# Binding the Staufen DRBM domain with a helical minibinder

This site asks a binder to cover nonpolar side chains spread across a β-sheet and an adjoining helix, while accommodating the charged and polar groups among them. The target is the DRBM domain of the double-stranded RNA-binding protein Staufen homolog from Aplysia californica.

Target sequence: NPISRLIQIMQAQKKKEPVYTLVTERGLPRRREFIVQVEVEDKTCPGSGPNKKLAKRAAAEAMLQLLGY

Starting minibinder, 91 residues: NVQNLAEKHINVYLKVLFKLEGEPEKIFDKFLGGMKELLRIAGDKSLSDKEKIRKMKEDMKQMIKNLEEVKKRHPELAKEAMKKLKELLKQ

At the start, binder helices 1 and 2 cover the target's Ile35 and Pro46 on the sheet, and helix 1 reaches Leu66 on the target's helix. Salt bridges engage the target's Arg26, Glu33 and Lys43.

However reasonable they look, all structures and binding effects here are computed, not measured. Each step makes one substitution in the parent, meaning the best design so far, and is judged against it.

## 1. A42I

With A42I in binder helix 2, computed binding goes up sharply. Alanine has no lasting contact with the target, whereas isoleucine rests against the target's Leu66. The larger, branched side chain probably closes a hydrophobic gap that a methyl group cannot span. This variant becomes the parent.

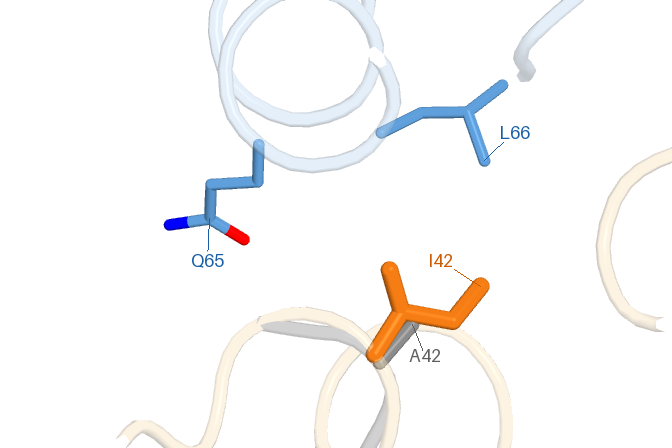
A42I near target Gln65 and Leu66, with the old side chain gray, the new one orange and target residues blue. In every panel, a dashed line is a polar contact in that particular model; the text counts only contacts that most of the models share.

## 2. N11S

N11S, in helix 1, is predicted to be neutral. Asparagine only grazes the target's Thr44, and the shorter serine makes no consistent contact, so there seems to be little to lose. The parent keeps Asn11.

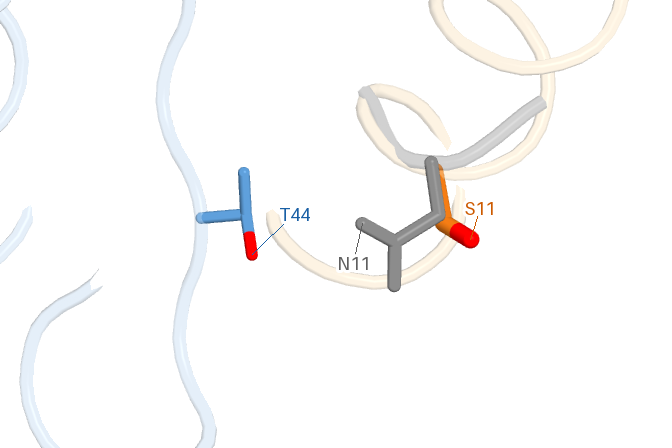
N11S shown with target Thr44.

## 3. Q3W

Q3W, near the beginning of helix 1, ranks far worse. The parent's glutamine lies against the target's Leu66, while the tryptophan cannot be placed reliably. Its indole ring may be too bulky for this spot, although the uncertain geometry leaves the cause open. Gln3 stays.

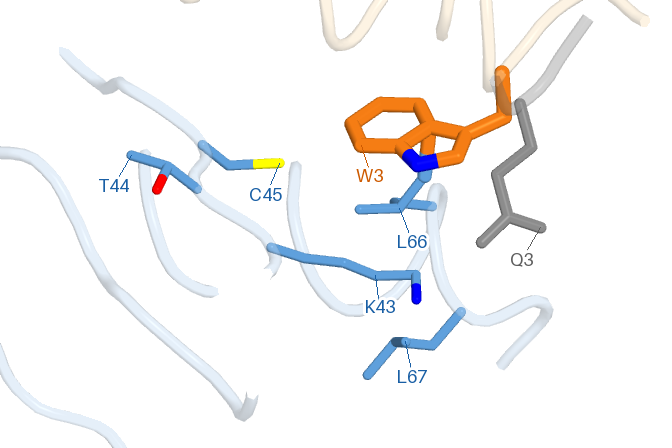
Q3W with target Lys43, Thr44, Cys45, Leu66 and Leu67.

## 4. E7Q

The helix 1 variant E7Q is expected to be a stronger binder. Glutamate touches the target's Lys43 and Leu66 and forms a salt bridge with the lysine. Glutamine instead lies against Lys43 and Thr44 and hydrogen-bonds to the Thr44 backbone. The binder's Gln3 also regains a hydrogen bond to the target's Leu66 backbone, present in the starting design.

An amide can donate a hydrogen bond where a carboxylate cannot, and these backbone interactions plausibly outweigh the lost charge pair. E7Q is carried forward.

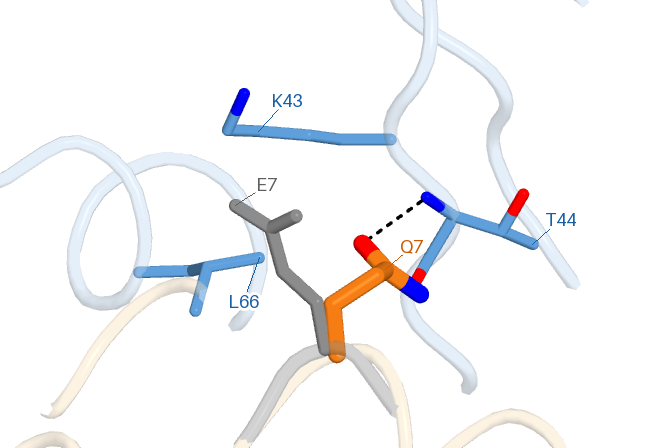
E7Q alongside target Lys43, Thr44 and Leu66.

## 5. Q3F

Computed binding goes down steeply with Q3F. Phenylalanine still meets the target's Leu66, but its ring cannot reproduce glutamine's hydrogen bond to that residue's backbone. Together with the tryptophan result, this suggests that the position suits a slender polar side chain more than an aromatic one. The parent is unchanged.

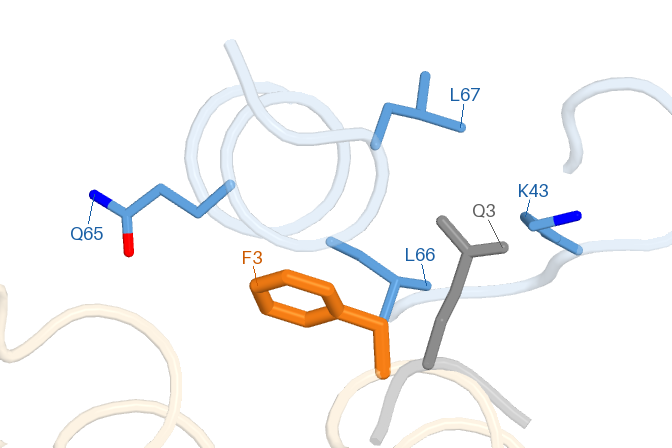
Q3F with target Lys43, Gln65, Leu66 and Leu67.

## 6. L39A

L39A, in helix 2, is predicted to be strongly deleterious. Leucine spans Pro46 on the target's sheet and Ala62 on its helix, and alanine holds on to neither. Shortening the side chain probably leaves a hollow where those two elements meet. Leu39 is retained.

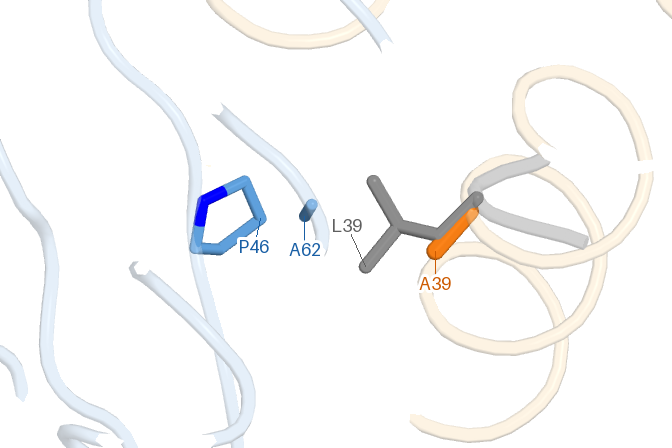
L39A beside target Pro46 and Ala62.

## 7. Q7M

Q7M ranks far below the parent. Methionine contacts the target's Lys43 and Leu66 but gives up Thr44, including the backbone hydrogen bond. Elsewhere, the target's Thr24 loses the binder's Phe28 and gains a contact and hydrogen bond from the binder's Glu21.

Of the residues tried at position 7, only glutamine bonds to the Thr44 backbone. Methionine also lacks glutamate's salt bridge, so a polar interaction appears important here. Gln7 stays.

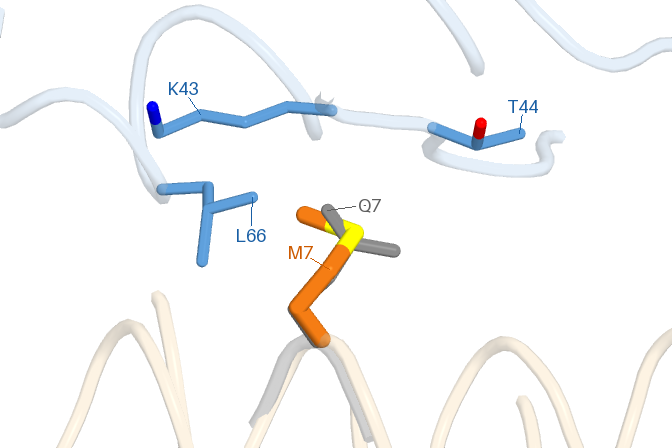
Q7M shown with target Lys43, Thr44 and Leu66.

## 8. P24W

P24W, in the loop before helix 2, is expected to give a much weaker binder. Proline brushes the target's Arg26, while tryptophan finds no stable partner. The binder's Glu21 gains a contact and hydrogen bond with target Thr24, but binder Ile10 and Leu32 lose target Cys45 and Glu33, respectively. Such scattered changes suggest that proline's rigidity helps position the helices. The parent keeps it.

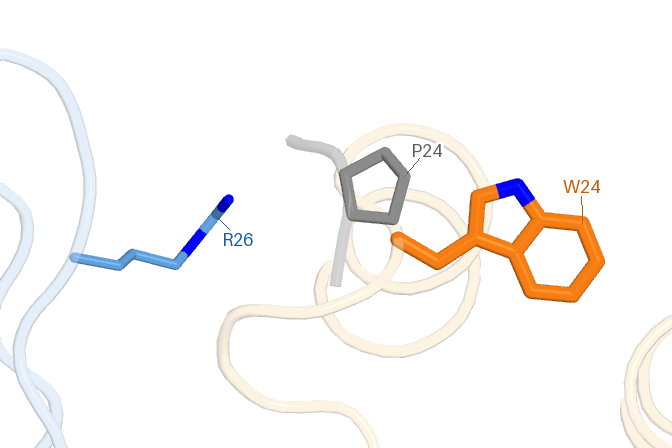
P24W near target Arg26.

## 9. L14F

With L14F in helix 1, computed binding goes down. Leucine sits on the target's Thr44 and Pro46, and phenylalanine extends that footprint to Val23, Gln37 and Cys45. New hydrogen bonds also link binder Gln7 to target Thr44, and binder Glu21 to target Thr24 and Arg26.

However, binder Ile10 loses target Cys45, and binder Phe28 loses target Thr24. The ring may win its broader contact at the expense of the surrounding fit. The substitution is dropped.

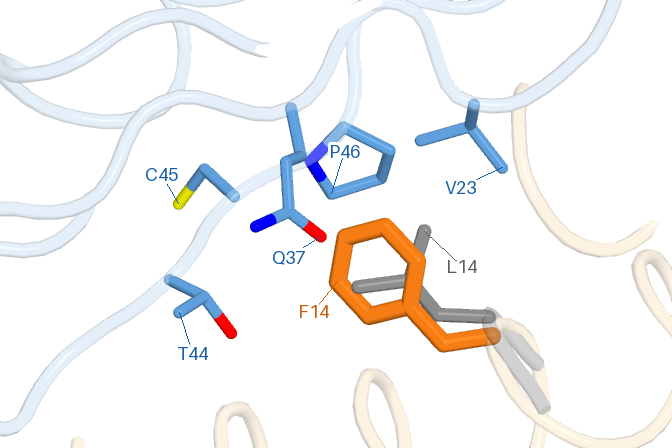
L14F with target Val23, Gln37, Thr44, Cys45 and Pro46.

## 10. M35F

M35F, in helix 2, ranks much worse. Methionine lies across the target's Ile35 and Pro46, whereas phenylalanine has no well-defined placement. A flexible chain may follow this surface in a way that a rigid ring cannot, though that explanation is tentative. The binder's Met35 remains.

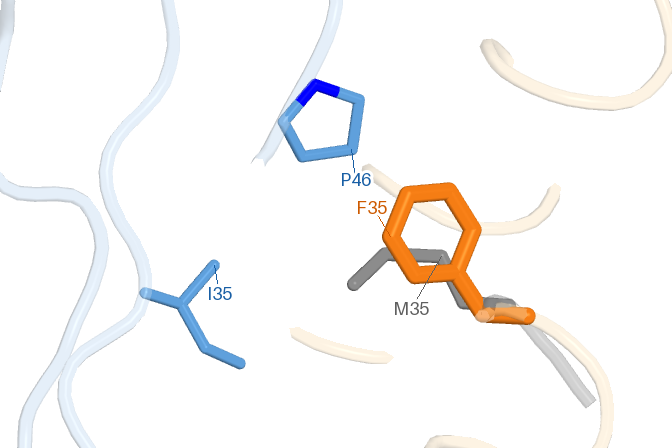
M35F beside target Ile35 and Pro46.

## 11. E25D

Computed binding is essentially unchanged by E25D, at the start of helix 2. The parent's glutamate makes only glancing contact with the target's Arg26, while aspartate forms a salt bridge to it. The cost of taking water away from both charges may cancel their attraction. The parent keeps Glu25.

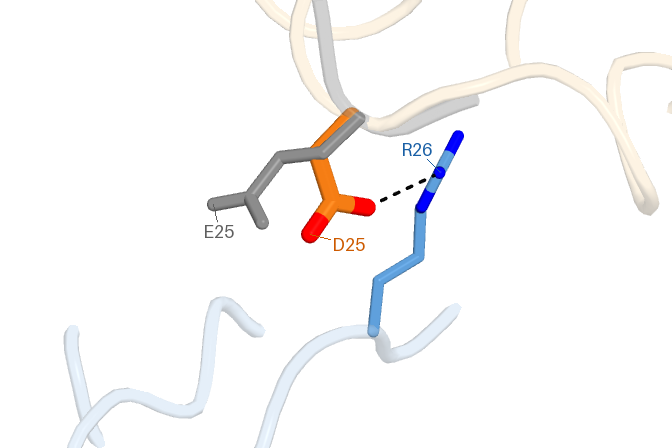
E25D shown with target Arg26.

## 12. G43Q

The helix 2 substitution G43Q is predicted to be highly deleterious. Glycine scarcely reaches the target's Gln65, and glutamine settles against it. Meanwhile, binder Leu39 loses target Ala62, and binder Ile42 loses target Leu66. The added side chain probably props the helices apart, trading hydrophobic packing for a less useful contact. Gly43 stays.

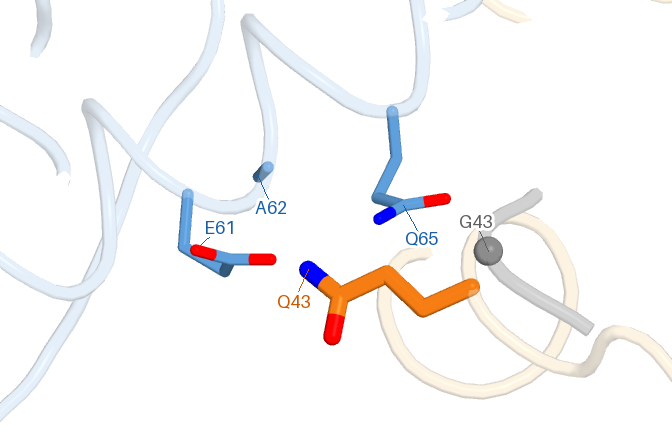
G43Q with target Glu61, Ala62 and Gln65.

## 13. F18P

F18P, in the loop after helix 1, is predicted to be beneficial. Phenylalanine only skims the target's Val23, whereas proline nestles against it. The compact ring may fit better while also restraining the loop. The gain comes despite the loss of the salt bridge between binder Lys36 and target Glu33. This variant is the new parent.

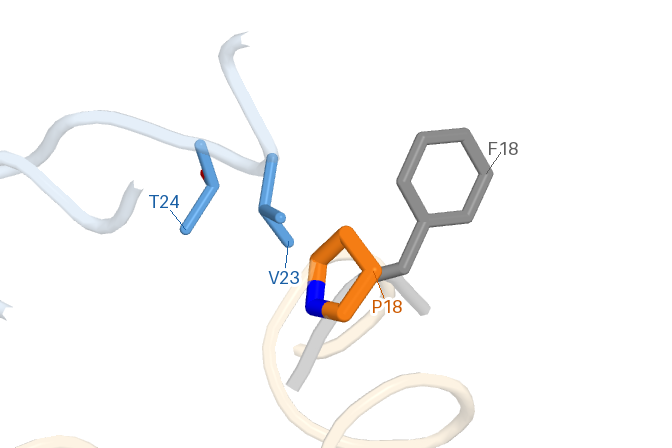
F18P near target Val23 and Thr24.

## 14. K84E

K84E, a charge reversal in helix 4, ranks about level with the parent. Neither lysine nor glutamate maintains contact with the target, as expected of a position outside the interface. The substitution is not adopted.

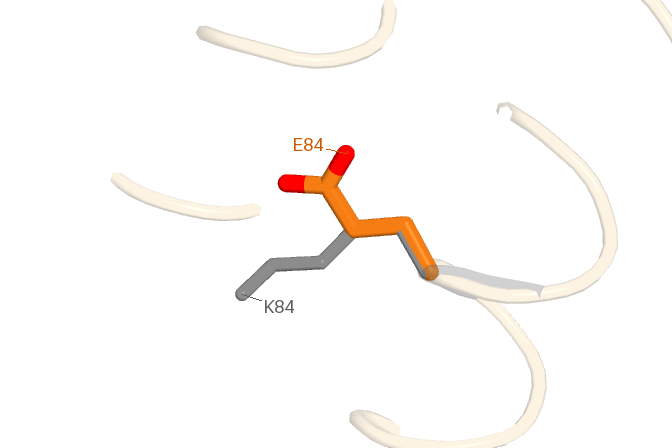
K84E, with no target residue close enough to be drawn.

## 15. L14S

The L14S variant is expected to be a far weaker binder. In this parent, leucine covers the target's Val23, Thr44 and Pro46. Serine exchanges that packing for a hydrogen bond to target Gln37, and the salt bridge from binder Lys36 to target Glu33 returns. These polar gains apparently cannot replace the lost nonpolar cover. With phenylalanine also ranking worse, a medium-sized aliphatic side chain seems the best fit, and Leu14 stays.

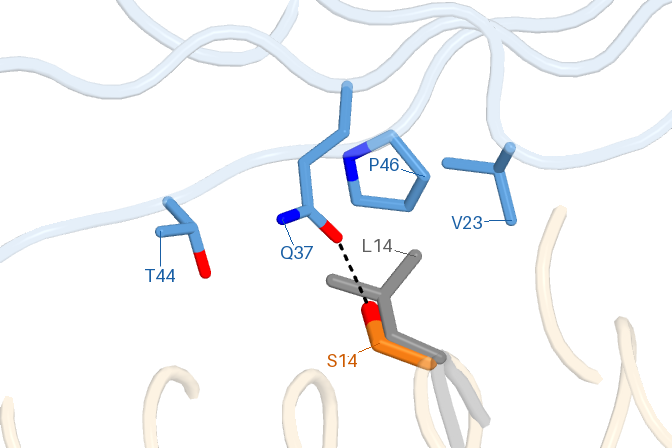
L14S with target Val23, Gln37, Thr44 and Pro46.

## 16. E21H

E21H, in the loop between helices 1 and 2, leaves computed binding about where it was. Glutamate has no persistent target contact in this parent, and histidine only brushes the target's Arg26. Binder Glu25 gains a hydrogen bond to the backbone of target Gly27, and binder Lys36 pairs with target Glu33, without evident net benefit. The parent keeps Glu21.

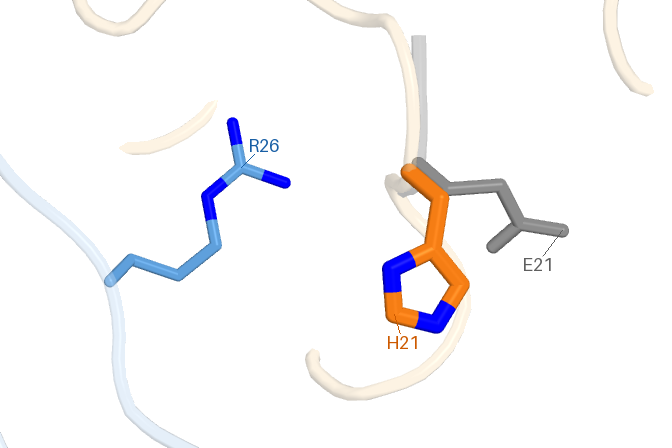
E21H near target Arg26.

## The resulting design and what the predictions favor

The best design is the step 13 variant, which carries A42I, E7Q and F18P. It ranks far better than the start, and its interface is predicted with confidence.

Final sequence: NVQNLAQKHINVYLKVLPKLEGEPEKIFDKFLGGMKELLRIIGDKSLSDKEKIRKMKEDMKQMIKNLEEVKKRHPELAKEAMKKLKELLKQ

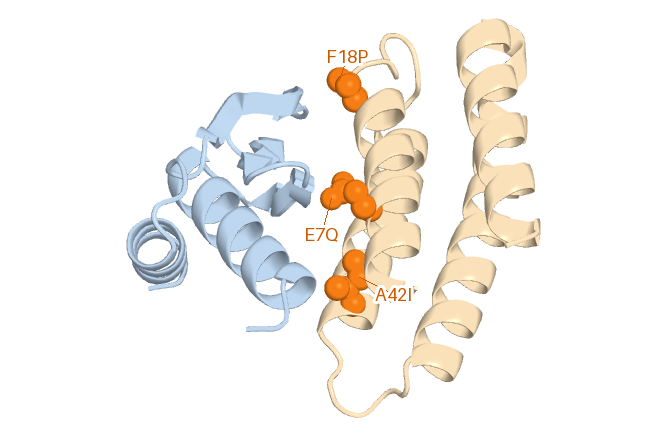
The whole final complex, with the target pale blue, the binder pale orange and the side chains that differ from the start as orange spheres.

The predictions favor a closely fitted hydrophobic face. On the sheet, binder Ile10, Leu14, Met35 and Leu39 surround target Pro46, while binder Leu17, Phe28 and Leu32 cover target Ile35. On the target's helix, Ala62 and Leu66 meet binder Leu39 and Ile42, respectively. Among the residues compared, leucine is preferred at binder positions 14 and 39, flexible methionine at 35 and isoleucine at 42.

The favored polar side chains address the target's backbone, with binder Gln3 bonding to Leu66 and binder Gln7 to Thr44. In the binder's loop, the backbones of Leu20 and Glu23 hydrogen-bond to target Arg26. Proline is preferred both at 18, against target Val23, and at 24.

The predictions argue against aromatic rings at binder positions 3, 14, 24 and 35, small side chains at 14 and 39, methionine at 7, and added bulk at Gly43. Extra salt bridges bring no clear computed advantage, so snug nonpolar packing and hydrogen bonds to the target's backbone take priority.